Designing a Small Binder for a Blue Copper Domain Protein

How do you grip a surface that is both oily and charged? Our site, on a blue (type 1) copper domain-containing protein from unclassified Chloroflexota, offers a strand edge with backbone groups to pair, aromatic and aliphatic side chains to cover, and many acidic groups that favor water. We approach it with a 73-residue minibinder. All the structures here, and all changes in binding, come from computer prediction rather than experiment.

The target sequence: MILAGGAILVSACGAGSAPAVAPTVAPTVAATVAATVAATTAPAPVATVAPATSGPGQVVAHKAGETHKLQPKRLEAVFEIDMGDHFFGNPEGDKNPTFTLPAGKTIGIHIHNAGEVLHEIMIGRTLVMKEGEHGYEQNLTELVPSDVFFYYGDVKAEVGGATYEEIEMDEGLVDVWIRLNVPAELKGEWEIGCFAPDHYEKGMHTKLIFK

The starting binder: MKILEKKREGDIEEASIQLGDNLFAHFEVDLEDDDDDDKDKDIDLHISSPKLDPEDFKLIKDFLKEVKEVVKG

Folding the sequences together gives this model.
């Protein structure tokens, strides 16, 4: 049970007591906490939690002429989760940020492997790290069917209402879209993680919150 | 990859294909759609088996690469 930012982070947050921050931990921790807090306090509206991302046609903006061919239709909002070596990233370039996505809406998630090695994405609860069994006890994409989209130029494939534990992506599959609607009873904190050998242990995981 | 059924009706060619043990696809292509208004031809692959194993993602990807090479010709 390894909890980063436990009571230590909280006990160091006093502006009222001496700002004896000096500890190397304090500056690094403060910067991490500030970035986390800033991301957390940014947009809080529940309904359209990510109004700016409801049109990440910017996800496809680097191919403006092909935007409509690289994105599924019938989406109320669009999000991107990038995979790097060895982290999950957002369009702003943050490493392992907390992702916050709306529940109860039909959303698209563009999953992109920008790394140089194979990566996996699992969305789950209750980490399992037993020999021969790495992942989660509960996988979101087994509980909530999703439509999975593959695009290669003029060619599109759609798997409607798919269930799966993970998406494994390498050089030959660098982009996948999923379309899903997470029901209200599955709101709350989930984790995304990569369970390619040693990747999770290298820190390739972060929070994914549906609200 | 195994072709299970192939049908042509006018300028539309359709096929049912087995991509893996439990992975089946149906797609169609319009054979006369070569002088359209500069938009790319869309080839839609519809999967009839909703459960995906990790290997299925690779099979679909590999199939799309093969289809793209054929369309390029």
């Amino acid at each position: 049970m390894i909890l980063a930012g436990g009571a230590i982070l909280v006990s160091a947050c006093g502006a009222g007591s001496a700002p004896a921050v000096a500890p190397t931990v304090a500056p690094t921790v403060a910067a991490t906490v500030a970035a986390t807090v800033a991301a957390t306090t940014a947009p809080a509206p529940v309904a359209t939690v990510a109004p700016a991302t409801s049109g990440p046609g910017q996800v496809v903006a680097h191919k403006a002429g092909e935007t409509h061919k690289l994105q599924p239709k019938r989406l109320e909002a669009v999000f991107e989760i990038d995979m790097g070596d060895h982290f999950f990233g957002n369009p702003e370039g943050d490493k392992n940020p907390t992702f916050t996505l709306p529940a109860g809406k039909t959303i698209g998630i563009h999953i992109h492997n920008a790394g140089e090695v194979l990566h996996e994405i699992m969305i789950g609860r209750t980490l399992v790290m037993k020999e021969g069994e790495h992942g989660y006890e509960q996988n979101l994409t087994e509980l909530v069917p999703s439509d999975v989209f593959f695009y290669y130029g003029d060619v599109k494939a759609e798997v409607g209402g798919a269930t799966y534990e993970e998406i494994e992506m390498d050089e030959g599959l660098v982009d996948v879209w999923i379309r899903l609607n997470v029901p209200a009873e599955l709101k709350g904190e989930w984790e995304i993680g990569c369970f390619a050998p040693d990747h999770y242990e290298k820190g390739m995981h972060t929070k994914l919150i549906f609200k | 990859m195994k072709i299970l059924e192939k049908k042509r009706e006018g300028d539309i060619e359709e096929a049912s294909i087995q991509l893996g043990d439990n992975l089946f696809a149906h797609f169609e292509v319009d054979l006369e759609d070569d002088d359209d208004d500069d938009k790319d031809k869309d080839i839609d692959l519809h999967i009839s088996s909703p459960k995906l194993d990790p290997e299925d993602f690779k099979l679909i990807k590999d199939f799309l690469k093969e289809v793209k090479e054929v369309v390029k010709g």

Mutations always refer to the binder. Residues numbered above 100 belong to the target, and lower numbers belong to the binder unless I say otherwise. At the start, the binder's fourth strand, including I43, L45 and I47, pairs with the target backbone from D154 to E158. A loop then reaches T163, and a helix lays F57, I60 and L64 against F150. Each trial modifies the current lead, initially this design.

Trial 1. V67L leaves predicted affinity about level. Valine and leucine both rest against V155 from the helix, so although the pose shifts, the extra carbon finds no new partner. We keep valine.

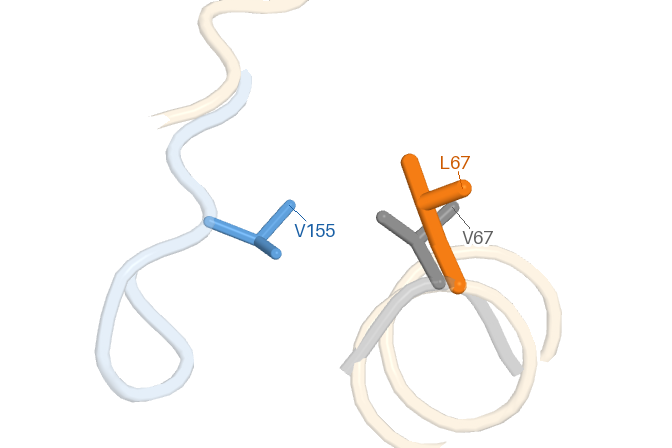
V67L beside target V155, with the old side chain gray, the new one orange and target residues blue. Here and below, any dashes link polar atoms that lie close in one sampled model; only those that persist from model to model count as bonds in the text.

Trial 2. With D40S, K51G, F57M and L64F, predicted affinity falls. In the current lead, F57 covers F150, Y164 and I167, while L64 sits among F150, Y152, V155 and A157. Reshaping both hydrophobic contacts may be too disruptive, but the variant has no reliable placement to check.

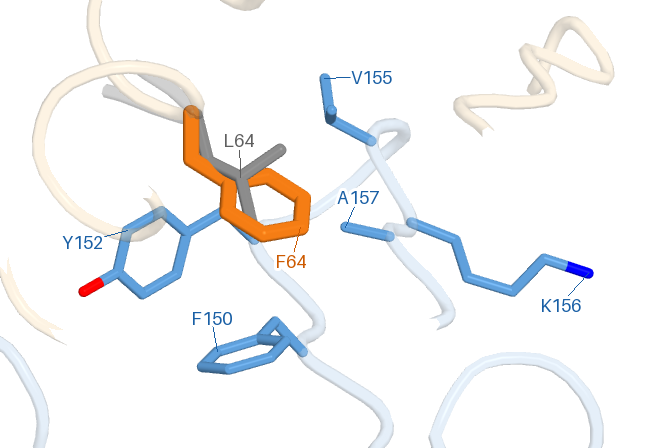
L64F overlaid on the earlier pose, near target F150, Y152, V155 and A157.

Trial 3. The variant carrying D40T, D44L, K58D and I60L is predicted to bind more weakly. Its position on the target is uncertain, leaving several suspects. Leucine cannot make D44's salt bridge to K156, aspartate at 58 brings negative charge near E168 and D170, and the side chain against F150 changes shape.

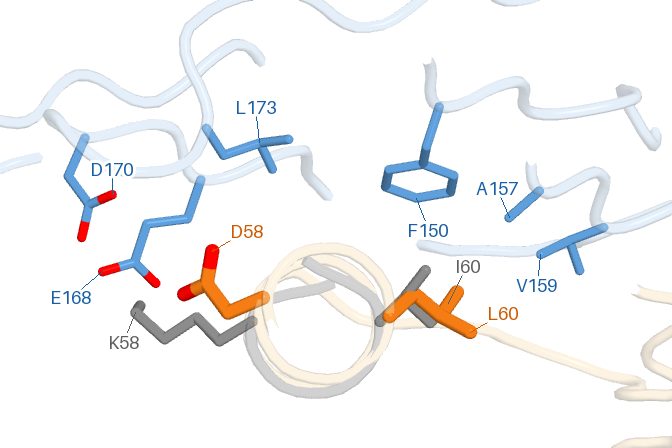
I60L and K58D overlaid on the earlier pose, near target F150, E168 and D170.

Trial 4. K41R with L45Y makes little predicted difference, so neither stays. L45 pairs its backbone with K156 and E158 and touches A157, whereas tyrosine only grazes E158 in a shifted pose. Arginine finds no steady partner, and I43 loses contacts too. These losses do not explain the level result.

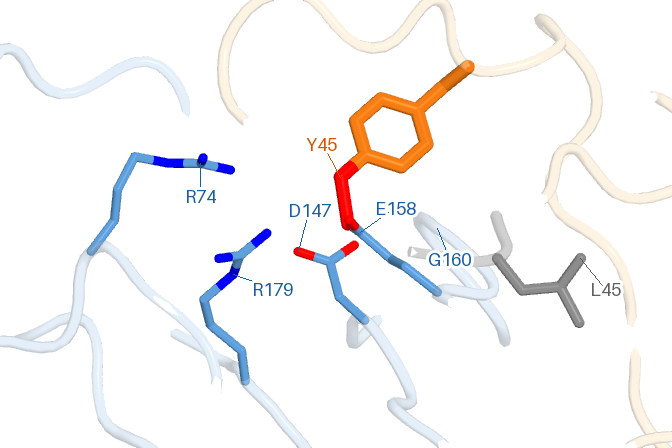
L45Y near target E158 and G160, with the old binder laid onto the new pose.

Trial 5. For H46Y and S49W, the predicted effect is negative. The original residues only brush E158 and V159, respectively. Larger rings might crowd the strand edge, though without a dependable pose that remains a guess.

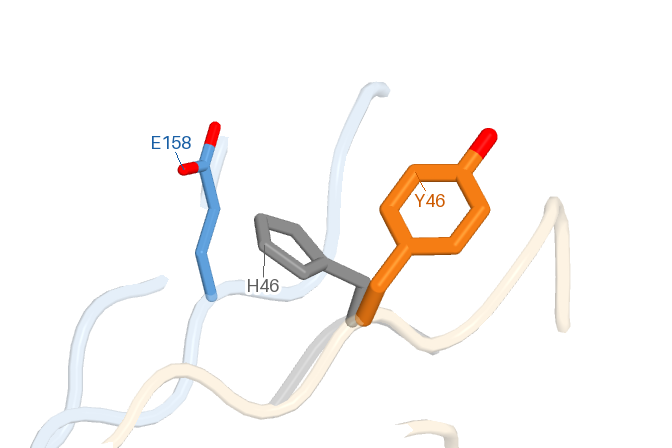
H46Y overlaid on the earlier pose, beside target E158.

Trial 6. L45I and H46Q raise predicted affinity sharply, giving a new lead. I45 retains leucine's backbone bonds and contact with A157, and Q46, like histidine, hardly reaches E158. As the pose shifts, I47 gains A157 and L52 gains V148, though I43 loses its bond to D154. Isoleucine branches close to the backbone and favors strands, which may help, but we cannot separate the two mutations.

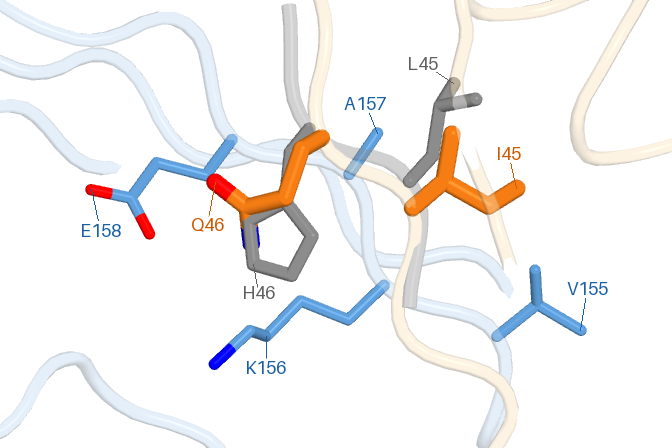
L45I and H46Q along target V155 to E158, with the old binder laid onto the new pose.

Trial 7. Q46F, F57I, F63M and K68R together leave predicted binding essentially unchanged, and we set them aside. F46 now leans on E158, while I57 holds F150 and I167 but gives up E166 and L173. Position 63 trades target V29 for a faint touch on A157, and arginine preserves lysine's salt bridge to D154. Gains and losses may cancel.

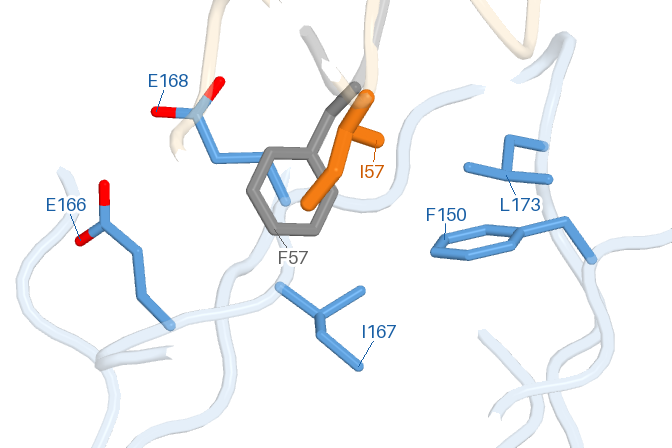
F57I near target F150, I167 and L173, with the old binder laid onto the new pose.

Trial 8. After L64W, predicted affinity drops steeply. Leucine nestles among F150, Y151, Y152, V155 and A157, whereas the tryptophan variant has no trustworthy pose. This time one mutation is responsible, and I infer that the rigid double ring is too bulky for the space.

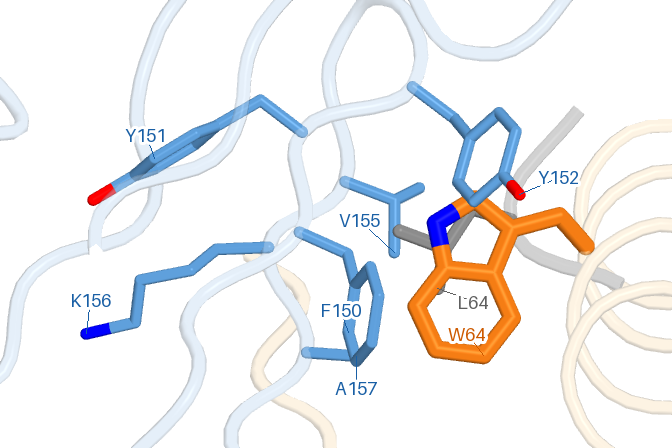
L64W among target F150, Y151, Y152, V155 and A157.

Trial 9. The predicted effect of E13V and K61Q is neutral, and the current lead stands. Position 13 has no steady target contact either way. On the helix, lysine's salt bridge to D170 gives way to a glutamine hydrogen bond with the E168 backbone, plus contact with F150 and V174. One polar attachment apparently substitutes for another.

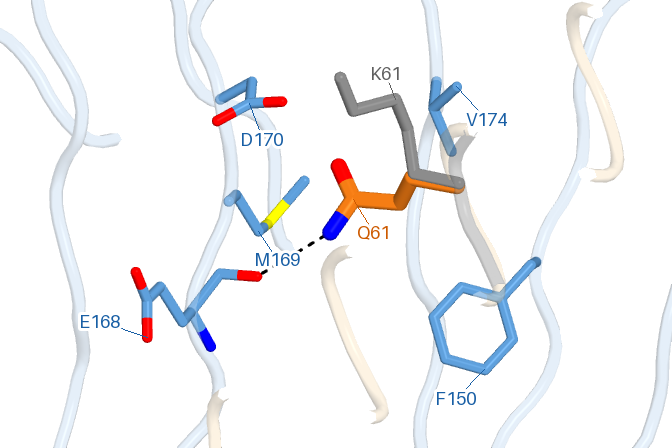
K61Q near target F150, E168, D170 and V174, with the old binder laid onto the new pose.

Trial 10. Combine I47V, F57Y, L64F and E66V, and the binder is predicted to bind far more weakly. No reliable pose emerges. Valine shortens the side chain covering A157 and V159, tyrosine adds a hydroxyl near the oily F150 and I167, and position 64 again receives a ring. Any of these could contribute, as could replacing E66 beside target V29.

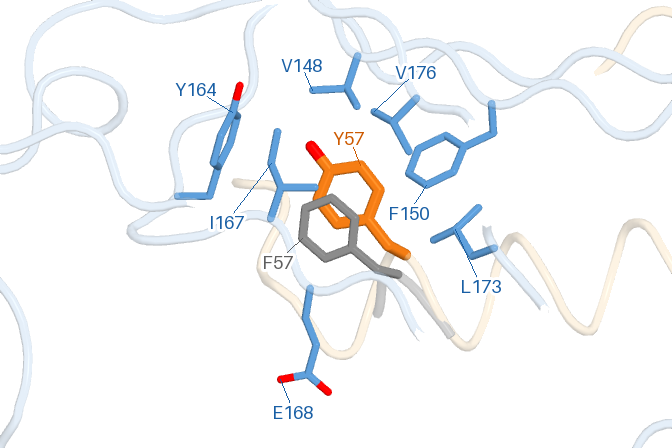
F57Y overlaid on the earlier pose, near target F150, I167 and L173.

Trial 11. E13V, F57L, L64I and E66S have a strongly negative predicted effect. In a different pose, L57 keeps only F150 of phenylalanine's partners, I64 loses Y151, and S66 scarcely reaches target V29 and V33. Thinner hydrophobic coverage is plausible as a cause, although a smaller residue at 57 is tolerated in trial 7.

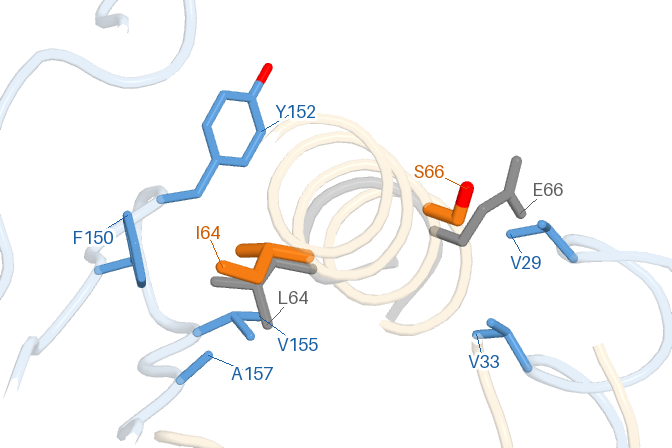
L64I and E66S with target F150, Y152, V155, V29 and V33, the old binder laid onto the new pose.

Trial 12. Predicted affinity falls a long way with V29L and I60L, and the pose becomes uncertain. The binder's own V29, in its third strand, has no steady target contact, so its mutation might act through the fold. I60 touches F150, where differently branched leucine may fit poorly. I60L also appears in trial 3, but neither trial isolates it.

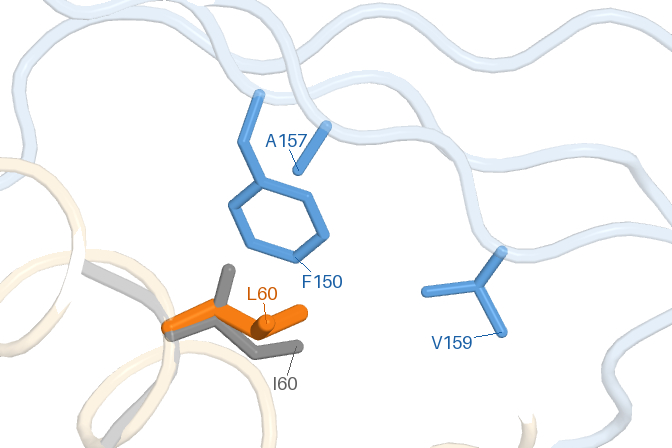
I60L overlaid on the earlier pose, near target F150, A157 and V159.

Trial 13. With K41I and L64M, the binder is predicted to bind more tightly, and both carry forward. K41 only skims D154, whereas isoleucine lies against D154, K156 and target L70. Methionine keeps all of leucine's partners and adds K156, perhaps because an unbranched, flexible chain adapts to this space. The shifted pose also gives K51 a salt bridge to E165, so the credit cannot be assigned.

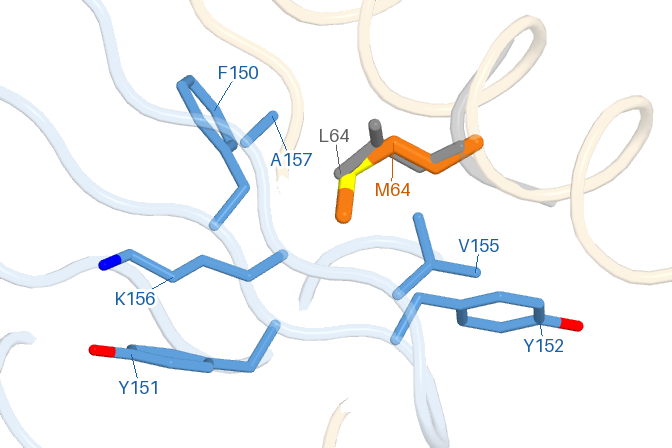
L64M among target F150 to Y152 and V155 to A157, with the old binder laid onto the new pose.

Trial 14. E13V, D44E, K58R and K68R lift predicted affinity, and all four join the current lead. The individual contacts do not explain why. V13 remains off the interface, E44 loses aspartate's salt bridge to K156, R58 just reaches D170, and R68 repeats lysine's contacts with Y152, V155 and D154. The binder adopts a different pose, which may matter more.

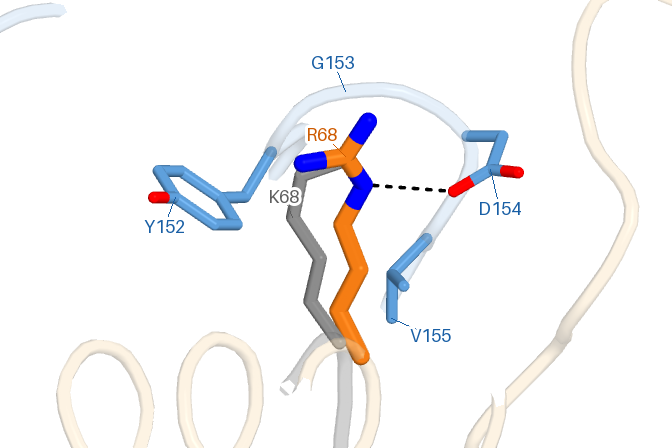
K68R beside target Y152, D154 and V155.

Trial 15. K51Y barely moves predicted affinity. From the loop, lysine forms salt bridges with E142 and E165. Tyrosine instead hydrogen bonds to E142 and the E165 backbone and lies against T163 and Y164. The exchange seems even, and lysine stays.

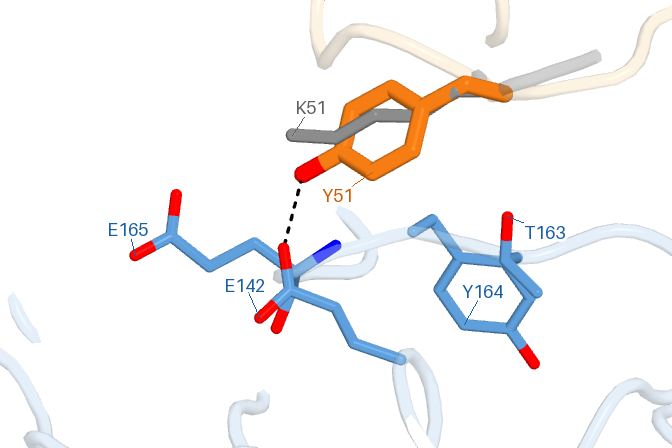
K51Y near target E142 and T163 to E165, with the old binder laid onto the new pose.

Trial 16. E44D plus K61A has a negative predicted effect. Either acid at 44 only grazes K156. Alanine at 61 touches V174 in place of lysine's G172 and L173, and the shifted pose costs I41 its packing against D154 and target L70. Since glutamine is tolerated at 61, side-chain length may matter more than charge, though E44D could contribute.

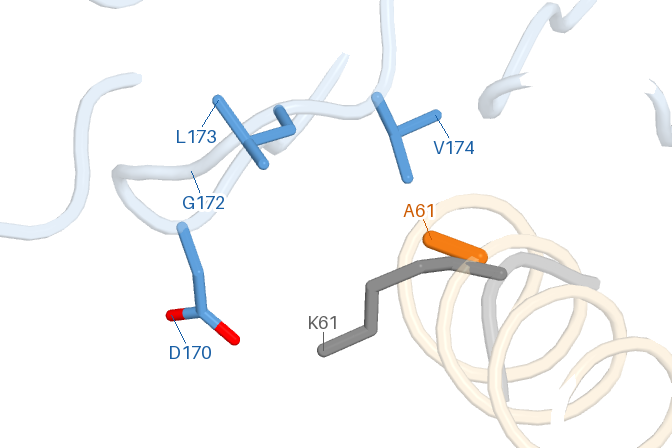
K61A near target G172, L173 and V174.

Trial 17. L52A is predicted to tighten binding, and it becomes the current lead. Alanine surrenders leucine's contacts with V159, A162 and Y164 but keeps the backbone hydrogen bonding to T163. The pose changes, so perhaps the smaller side chain lets the loop and its neighbors settle more comfortably.

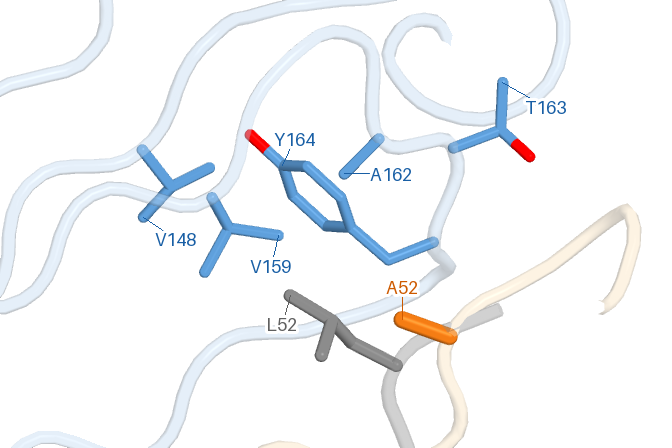
L52A near target V159, A162, T163 and Y164.

Trial 18. E14Y with K51Y yields no clear predicted change, and we keep neither. Position 14, in the second strand, stays off the interface. Y51 retains contact with Y164 but loses lysine's salt bridges to E142 and E165, suggesting again that they are dispensable.

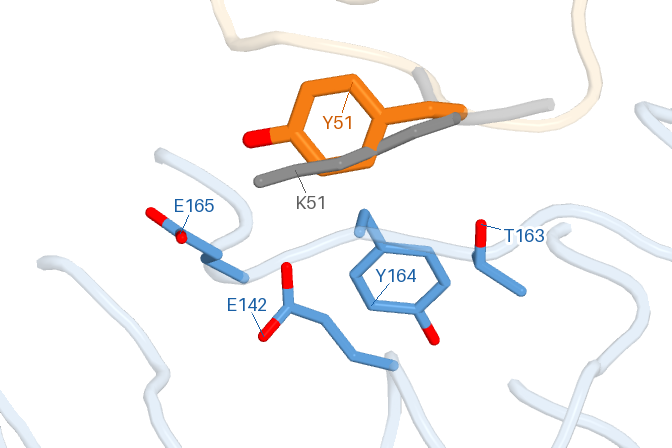
K51Y beside target E142, Y164 and E165.

The best design overall comes from trial 17 and carries E13V, K41I, D44E, L45I, H46Q, L52A, K58R, L64M and K68R. It has a confidently modelled interface and is predicted to bind much more tightly than the starting binder.

Its sequence: MKILEKKREGDIVEASIQLGDNLFAHFEVDLEDDDDDDKDIDIEIQISSPKADPEDFRLIKDFMKEVREVVKG

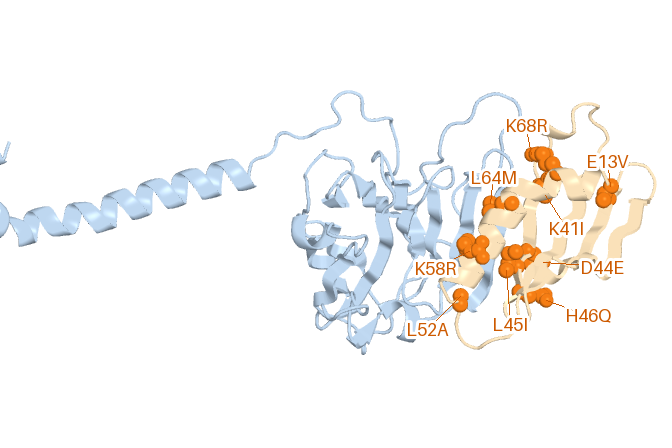
The final complex, with the target pale blue, the binder pale orange and side chains that differ from the start as orange spheres.

So what does this target want? The predictions favor a strand paired with its exposed edge. I41, I43 and I45 now supply the backbone bonds to D154, K156 and E158, a shift from the starting alignment, while I43, I45 and I47 cover V155, A157 and V159. In the loop, they favor a small residue at 52, bonded through its backbone to T163. Position 51 accepts lysine or tyrosine.

On the helix, the predictions favor hydrophobic side chains of suitable shape: phenylalanine at 57 over F150, Y164 and I167, flexible methionine at 64 among F150, Y152 and V155, and valine or leucine at 67. Position 61 suits a long polar residue that can reach E168 or D170. The clearest thing to avoid is tryptophan at 64. Phenylalanine or isoleucine there, leucine at 60 and alanine at 61 also warrant caution, although each accompanies weaker predicted binding only alongside other mutations.